Engineer: The target is a putative phage associated protein from Brachyspira, possibly a single domain of it. The site is a mostly helical surface with adjoining loops, and the binder is an antibody Fv.

Target sequence: MKYIAKEKTKRQKMLAKIHIGKKYLGLNEYDYRIFLKAATGKESTKYMSIDELKEVLNSMNSAGFNTSVHTHKSKYFYVSAYDTRYLSEKQVKYIKGLWWQNAKNPNEETLRAFIKRITAKNSLSECGQKEANILITALQEIKK

Starting Fv: VH: EVQLQQSGAELVRPGALVKLSCKASGFSVTDGEIHWVKQRPEQGLELIGWIAVFDDVTIYDPKFQDKASITADTSSNTAYLQLSSLTSEDTAVYYCARIYGAYFDYWGQGTTLTVSS VL: DIKMTQSPSSMSASLGESVTITCKASRDIGNLLSWYQQKPWKSPKTLIYYANRLADGVPSRFSGSGSGQDYSLTISSLESDDTATYYCLQLGDSISTFGSGTKLELK

Folding the sequences together gives this model.
Amino acid sequence: MKYIAKEKTKRQKMLAKIHIGKKYLGLNEYDYRIFLKAATGKESTKYMSIDELKEVLNSMNSAGFNTSVHTHKSKYFYVSAYDTRYLSEKQVKYIKGLWWQNAKNPNEETLRAFIKRITAKNSLSECGQKEANILITALQEIKK
Amino acid sequence: EVQLQQSGAELVRPGALVKLSCKASGFSVTDGEIHWVKQRPEQGLELIGWIAVFDDVTIYDPKFQDKASITADTSSNTAYLQLSSLTSEDTAVYYCARIYGAYFDYWGQGTTLTVSS
Amino acid sequence: DIKMTQSPSSMSASLGESVTITCKASRDIGNLLSWYQQKPWKSPKTLIYYANRLADGVPSRFSGSGSGQDYSLTISSLESDDTATYYCLQLGDSISTFGSGTKLELK
């Protein structure tokens, strides 16, 4: 009973984190199910093991869901729904791709800091075509 | 048309138990998250907890963990909030609200609960 | 545990003016910040989500900005219908936290 209750608490915490990631990545219900299936082969977390839930969280982290504040280098990026308010998915992928390629410590927080420094905008979601051109130029010059 | 229709006002005695309902129309209660929000008279909004039926997860704010029980019945497409050991501090309007994506896109009309001796 | 510090708690302004309400989160919430309007005896209504996205049917005189920990709601060209209490909400934690609210009254 105590052992089962502890595992349920750990599972509940992981599921809560997955739902934060779902919101952060902007996954509607359909895209969420596709994301889960791509990560684990299952369309719902209901029947996932702890290890499968870890795979979902790792996939979300690789997609750019990282709320920790530190100089951590994130290996992968993903285009979230809120990134594409004014810019196309291709433009966002290109800009983020350059950041992940050229920055010392690529992650979403360091990207937002760079965007603010270069464009005075707070995130990609506030950037239009003019800001995108400025960012691309600056990003290409980081590692000449 | 998407709606969340809540049960009617309740007047109950201290120590009692009450079960409030939130019926979904135009979408399945298995879609997204159903949150329960408390608002005492002349006070702000505070989250009690939420349920994501599709993933079989229920999360509570720690201060409501021993007060509240959140459930759903997919056959009636209805979410429920059960409040136990009622006191005058439980006198409030209780809202249910859906998160679909990243914000509350639909709110119920609220249920007024009055706990009076 | 994410704390939301909303300011001011109340304000008065004239028709046609612009006002700004702020919310500060105790840690980075990744732009998972929304703004709500609540009139007396009514359910809250969503104005802004993802920090700066306008919800359907909301007038463009409402705008949101911010990132990380610092967010703001700006209402330009105030109208009498804007008399309400405004709340921010963070969704960056397992339990969402509302700001304490800002009561806006027109002079």
């Amino acid at each position: 009973m105590k052992y089962i209750a502890k595992e349920k608490t750990k599972r509940q915490k992981m599921l809560a984190k997955i739902h934060i990631g779902k919101k952060y990545l902007g996954l509607n219900e359909y895209d969420y199910r596709i994301f889960l299936k791509a990560a684990t082969g299952k369309e719902s977390t209901k029947y996932m093991s702890i290890d499968e839930l870890k795979e979902v969280l790792n996939s979300m982290n690789s997609a750019g869901f990282n709320t920790s504040v530190h100089t951590h280098k994130s290996k992968y990026f993903y285009v979230s729904a809120y990134d594409t308010r004014y810019l196309s998915e291709k433009q966002v992928k290109y800009i983020k791709g350059l950041w992940w390629q050229n920055a010392k410590n690529p992650n979403e927080e360091t990207l937002r800091a760079f965007i603010k420094r270069i464009t005075a905008k707070n995130s990609l979601s506030e950037c239009g075509q003019k800001e995108a051109n400025i960012l691309i130029t600056a990003l290409q010059e980081i590692k000449k | 048309e998407v709606q969340l229709q809540q049960s009617g006002a309740e007047l109950v005695r201290p120590g009692a138990l009450v079960k409030l309902s939130c019926k979904a129309s135009g979408f399945s209660v298995t879609d997204g998250e159903i949150h329960w929000v408390k608002q005492r008279p002349e006070q702000g909004l505070e989250l009690i907890g939420w349920i994501a039926v599709f993933d079989d997860v229920t999360i509570y704010d720690p201060k409501f963990q021993d007060k509240a029980s959140i459930t759903a019945d997919t056959s009636s497409n209805t979410a429920y909030l059960q409040l136990s050991s009622l006191t005058s501090e439980d006198t409030a309007v209780y809202y249910c609200a859906r998160i679909y994506g990243a914000y509350f896109d639909y709110w119920g009309q609220g249920t007024t609960l009055t706990v009076s001796s | 545990d994410i704390k939301m510090t909303q300011s001011p708690s109340s304000m008065s302004a004239s028709l046609g003016e612009s006002v700004t309400i702020t919310c500060k989160a105790s840690r980075d919430i990744g732009n998972l910040l929304s703004w709500y309007q609540q009139k007396p005896w009514k359910s809250p209504k969503t104005l802004i989500y993802y920090a700066n996205r306008l919800a359907d049917g909301v007038p463009s005189r409402f705008s949101g900005s911010g990132s990380g920990q610092d967010y703001s709601l700006t209402i330009s060209s105030l109208e009498s219908d804007d008399t309400a209490t405004y709340y921010c909400l963070q969704l960056g934690d397992s339990i969402s936290t509302f700001g304490s609210g800002t009561k806006l009254e027109l002079k």

How do the two meet?

Analyst: Every structure and binding outcome here comes from computational prediction, with nothing measured. H: and L: mark heavy and light chain residues, numbered sequentially along each chain; unprefixed residues are the target's.

In CDR-H1, H:D31 forms a salt bridge with R33, while H:E33 pairs with K23 and hydrogen bonds to H19. In CDR-H2, H:W50 rests against A16 and H19, and H:D55 hydrogen bonds to H19, Y32 and T45. The light chain meets K23, Y24 and the region around Y82.

Engineer: What happens with H:D31G + L:G30L?

Analyst: Computed binding is about level, so the parent, meaning the best design so far, stays. Glycine in CDR-H1 gives up the R33 salt bridge and only grazes E29. In CDR-L1, leucine lies against Y24, which glycine hardly reached. A lost charge pair and a gained hydrophobic contact may cancel, or both may matter little.

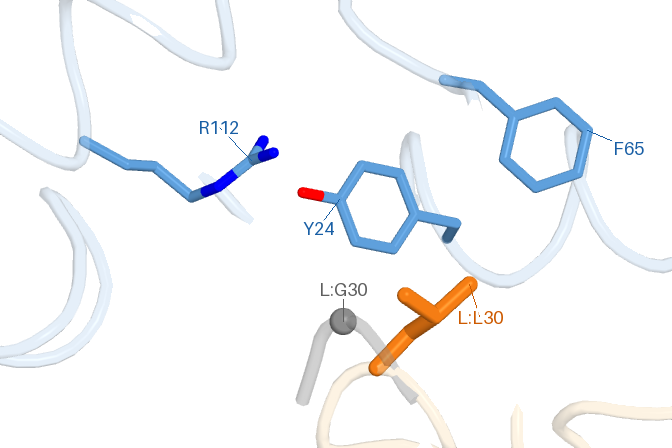
L:G30L beside target Y24, F65 and R112, with the old side chain gray, the new one orange and target residues blue. Only one of the repeated predictions is pictured each time, with dashes for its possible hydrogen bonds; the discussion ignores those that don't recur across predictions.

Engineer: And H:D56Y + L:L91I?

Analyst: This variant ranks lower and is dropped. Tyrosine keeps aspartate's contact with K46 and adds a hydrogen bond to it. In CDR-L3, isoleucine presses against K23, which leucine only brushed. But the Fv shifts, gaining heavy chain bonds to R33, S44 and T45 while L:L32 leaves K23, L:Y50 leaves Y82 and L:N52 loses its bond to R85. Those losses may outweigh the gains.

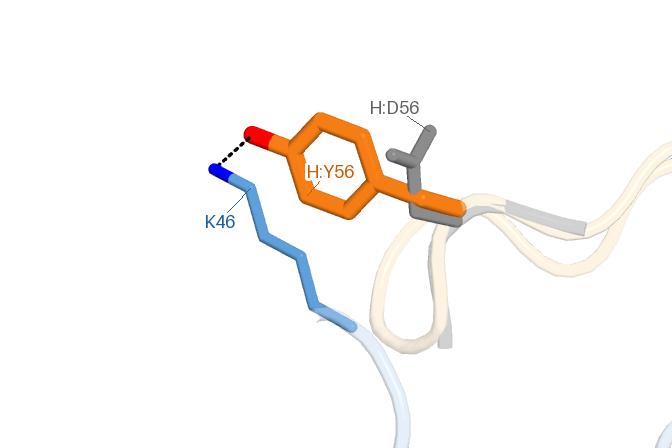
H:D56Y near target K46, with the old binder laid onto the new pose.

Engineer: How does L:L32I + L:D93N fare?

Analyst: Predicted affinity falls, and the parent stands. L:L32 contacts both K23 and Y24, whereas isoleucine, branching closer to the backbone, keeps only Y24. L:D93 and its replacement both just skim I20. The lost K23 contact is a plausible cause, though the removed charge could also matter.

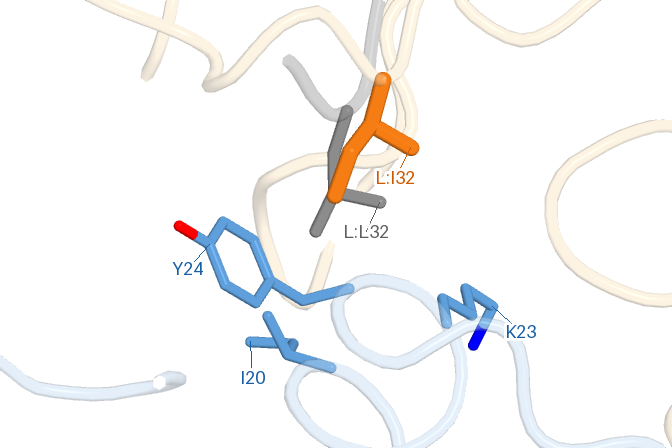
L:L32I with target I20, K23 and Y24.

Engineer: What about H:F54H + L:Y50K?

Analyst: It outperforms the parent in silico, and both changes carry forward. H:F54 lay against Y32, R33, E43 and S44. Histidine stays against R33 and S44 and adds hydrogen bonds to R33 and the E43 backbone, so a smaller, polar ring may suit this charged patch. In CDR-L2, lysine bonds to the Y24 backbone, replacing tyrosine's contacts with the K23 backbone and Y82.

The pose also moves. The H:T30 backbone now bonds to R33 and H:D55 to S44, while light chain bonds to A81 and R85 disappear. Neither change can take the credit alone.

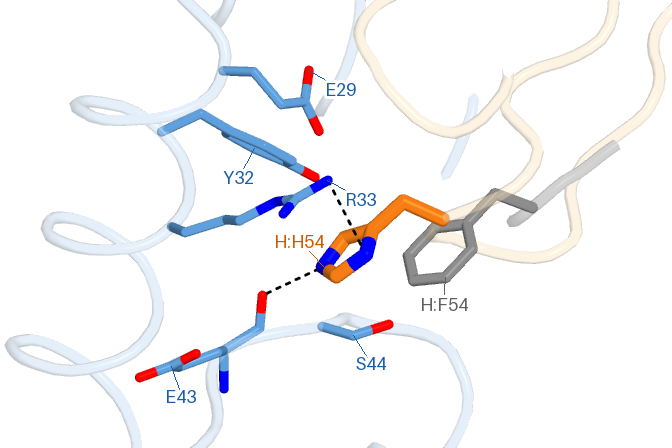
H:F54H among target E29, Y32, R33, E43 and S44.

Engineer: What does H:T30I + H:I99L do?

Analyst: Computed binding goes down sharply, so the variant is set aside. Leucine in CDR-H3 meets K23 as isoleucine did. H:I30, however, loses threonine's backbone bond to R33, and E29 loses its bond to H:G32 and its contact with H:Y100. Swapping threonine's hydroxyl for hydrophobic bulk may unsettle CDR-H1.

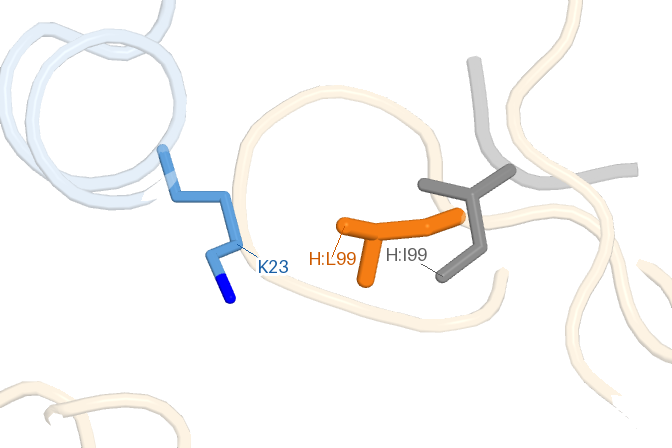
H:I99L next to target K23.

Engineer: And L:L32I + L:G92Y?

Analyst: That is a poorer predicted binder, and the parent remains. Isoleucine keeps leucine's contact with Y24, and tyrosine in CDR-L3, despite its size, only grazes I20, as glycine did. The contacts do not explain the decline.

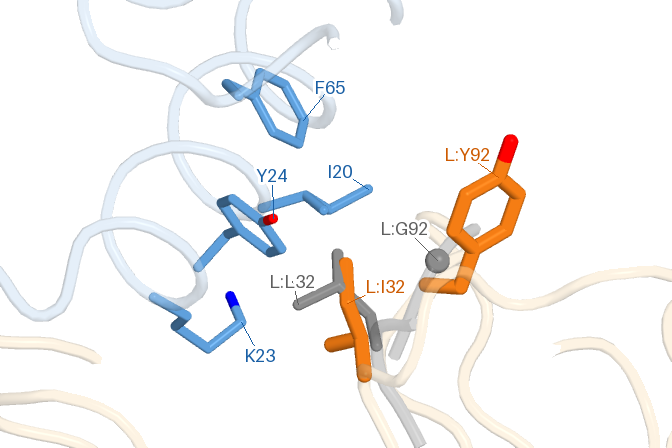
L:L32I + L:G92Y with target I20, K23, Y24 and F65.

Engineer: Where does H:T30H + H:W50S land?

Analyst: It ranks far lower and is discarded. The Fv cannot be placed reliably, so its new contacts are unknown. In the parent, the H:T30 backbone bonds to R33 and H:W50 lies against H19. Serine cannot supply tryptophan's broad aromatic surface, which may be the problem, but the histidine could contribute too.

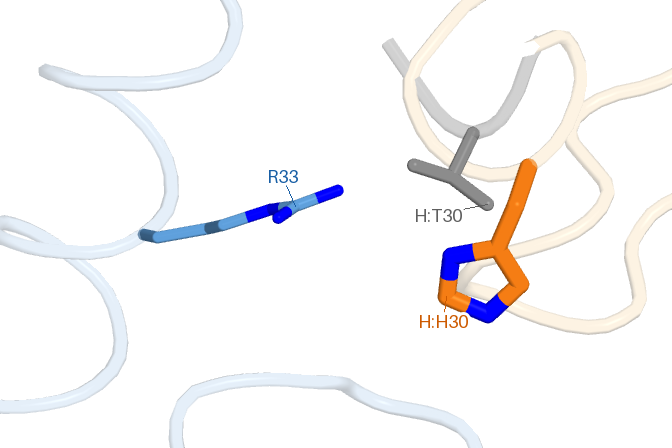
H:T30H beside target R33.

Engineer: How about H:D55L + L:L32V?

Analyst: Predicted affinity falls steeply, with no dependable binding geometry, and neither change is kept. H:D55 sat at the center of a hydrogen bond network with H19, Y32, S44 and T45. Leucine is similar in size, but its side chain cannot hydrogen bond. That seems the likelier cause, although shortening L:L32 could also weaken its Y24 contact.

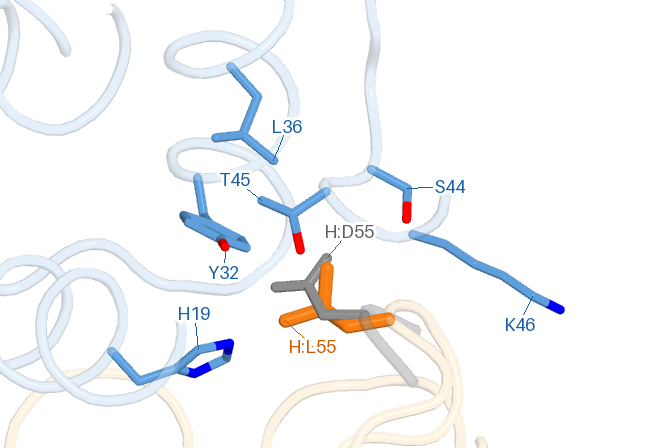
H:D55L with target H19, Y32, S44 and T45, the variant laid onto the earlier design's pose.

Engineer: What comes of H:W50L + H:G101N?

Analyst: It underperforms badly in silico, leaving the parent in place. No trustworthy pose emerges. Leucine removes the aromatic ring beside H19, while asparagine adds a side chain where CDR-H3 passes close to K23, G26, L27 and N28. Either lost packing or crowding could be responsible.

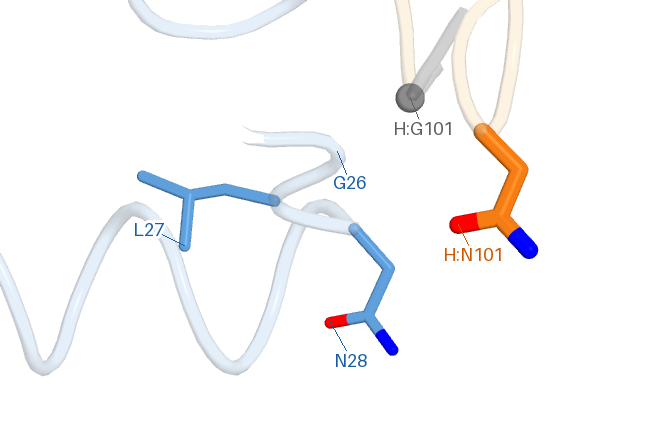
H:G101N near target G26, L27 and N28.

Engineer: And H:H54Y + L:L32I?

Analyst: Computed binding goes down, so the parent stays. Tyrosine retains contact with R33, E43 and S44 but lacks histidine's hydrogen bond to R33. The bonds from H:T30 to R33 and H:D55 to S44 also vanish. This fits a preference for the compact polar ring. However, L:L32I, though still against Y24, has appeared only in lower ranking variants and may share the blame.

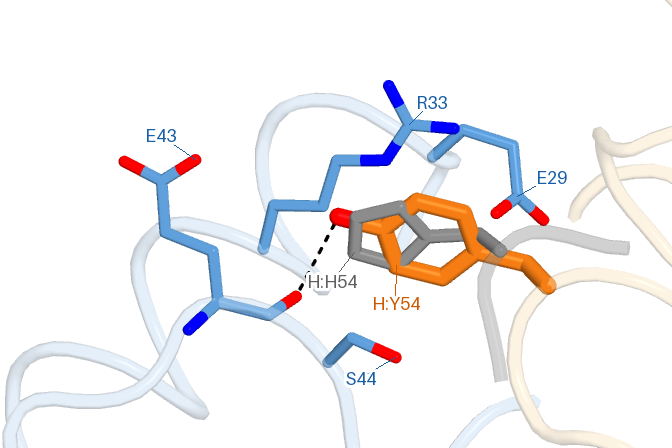
H:H54Y among target E29, R33, E43 and S44.

Engineer: What is the result for H:G32L + L:Y49N?

Analyst: A much poorer predicted binder, which is not kept. Leucine loses glycine's backbone bond to E29. Nearby, H:T30 loses its bond to R33, H:D31 its contact with E29, and H:D55 its bond to S44. The light chain framework position has only marginal contact with Y82 either way. CDR-H1 may need glycine's small size or backbone freedom to sit against this helix.

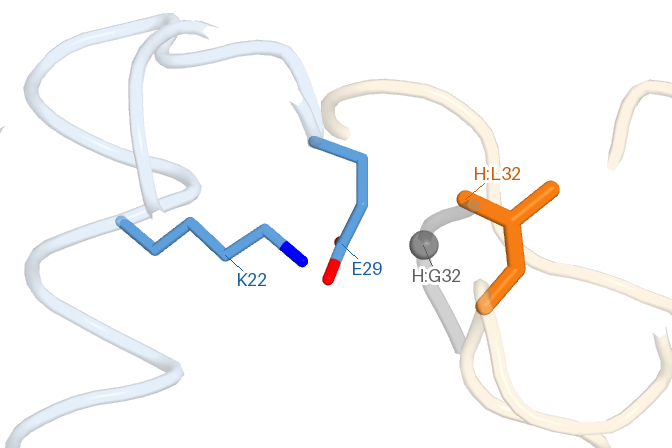
H:G32L with target K22 and E29.

Engineer: How does H:I99L + L:G30I compare?

Analyst: Predicted affinity rises, and this variant becomes the parent. H:L99 preserves the K23 contact, while L:I30 sets a hydrophobic side chain against Y24, which glycine scarcely met. That added packing is a plausible benefit, resembling leucine's earlier, though it is not isolated. The result also suggests that H:T30I drove the drop when paired with H:I99L.

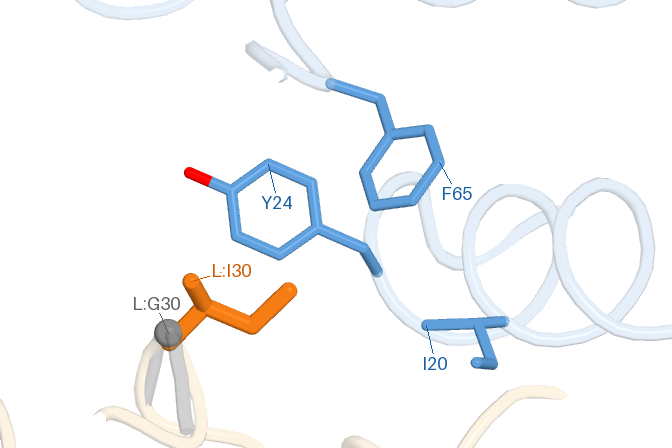
L:G30I beside target I20, Y24 and F65.

Engineer: What about H:T30N + L:L32Y?

Analyst: The variant ranks much lower and is dropped. Asparagine keeps the backbone bond to R33. Tyrosine keeps leucine's contacts with K23 and Y24 and adds a bond to the K23 backbone. The pose shifts, bringing L:S94 against I20. Nothing in these contacts accounts for so large a fall.

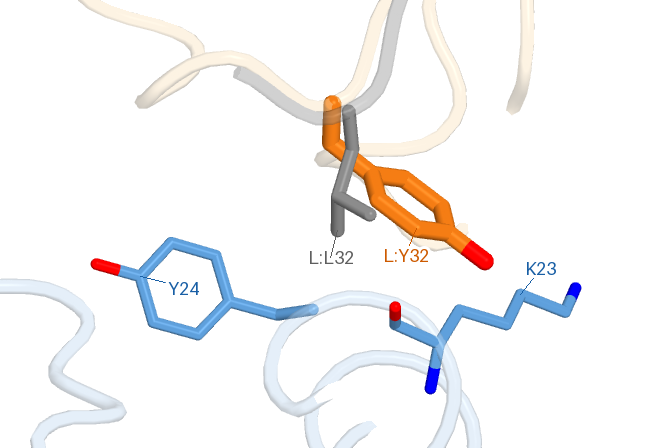
L:L32Y near target K23 and Y24, with the old binder laid onto the new pose.

Engineer: And H:I59F + L:R53W?

Analyst: Computed binding goes up, and both changes are kept. In the parent, H:I59 only brushes Q12; the larger phenylalanine reaches K8, L15 and A16, whose aliphatic surfaces suit a nonpolar ring. Framework H:Q65 gains contact with K6 and bonds to its backbone, and L:S94 settles against A16. Neither L:R53 nor its replacement contacts the target consistently, so phenylalanine is the likelier contributor, though tryptophan could act indirectly.

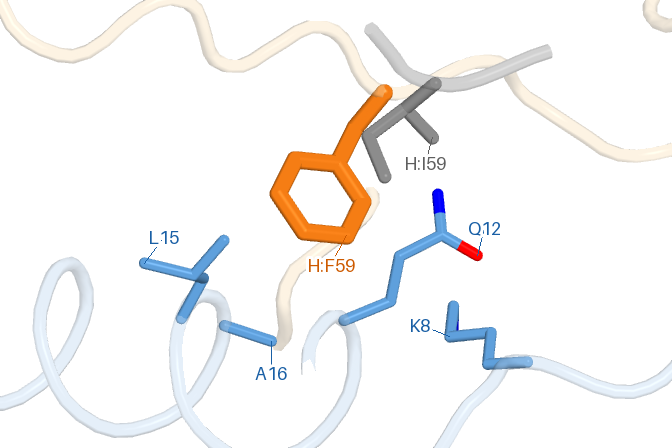
H:I59F with target K8, Q12, L15 and A16.

Engineer: Which design is best overall?

Analyst: The one carrying H:F54H + H:I59F + H:I99L + L:G30I + L:Y50K + L:R53W. It ranks far higher than the start, with moderate confidence in its predicted interface.

Final Fv: VH: EVQLQQSGAELVRPGALVKLSCKASGFSVTDGEIHWVKQRPEQGLELIGWIAVHDDVTFYDPKFQDKASITADTSSNTAYLQLSSLTSEDTAVYYCARLYGAYFDYWGQGTTLTVSS VL: DIKMTQSPSSMSASLGESVTITCKASRDIINLLSWYQQKPWKSPKTLIYKANWLADGVPSRFSGSGSGQDYSLTISSLESDDTATYYCLQLGDSISTFGSGTKLELK

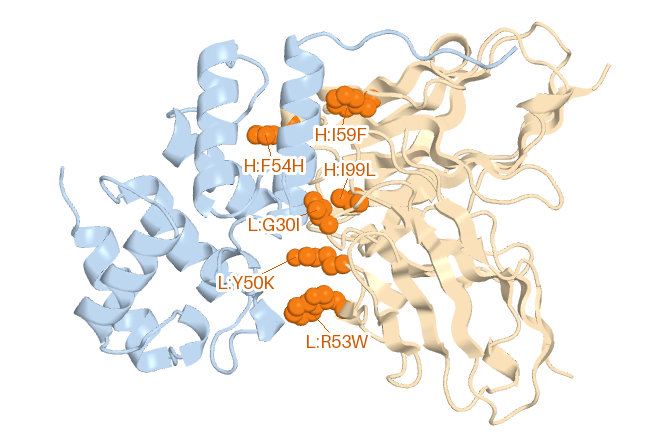
The whole final complex, target pale blue and binder pale orange, with side chains that differ from the start as orange spheres.

Engineer: So what does this target want from a binder?

Analyst: The predictions favor a polar center with hydrophobic packing around it, though paired changes make each position's role an inference. Acidic H:D55 bonds to H19, Y32, S44 and T45, acidic H:E33 pairs with K23, and a compact polar ring at H:H54 meets R33 and the E43 backbone. Aromatic H:W50 covers H19, and H:F59 covers K8, L15 and A16. Aliphatic H:L99, L:I30 and L:L32 line the K23 and Y24 patch.

They also favor keeping H:T30 and H:G32, whose backbones bond to R33 and E29. They argue against adding bulk at H:G32 or H:G101, shrinking H:W50, making H:D55 nonpolar, or replacing L:L32, even with a close relative.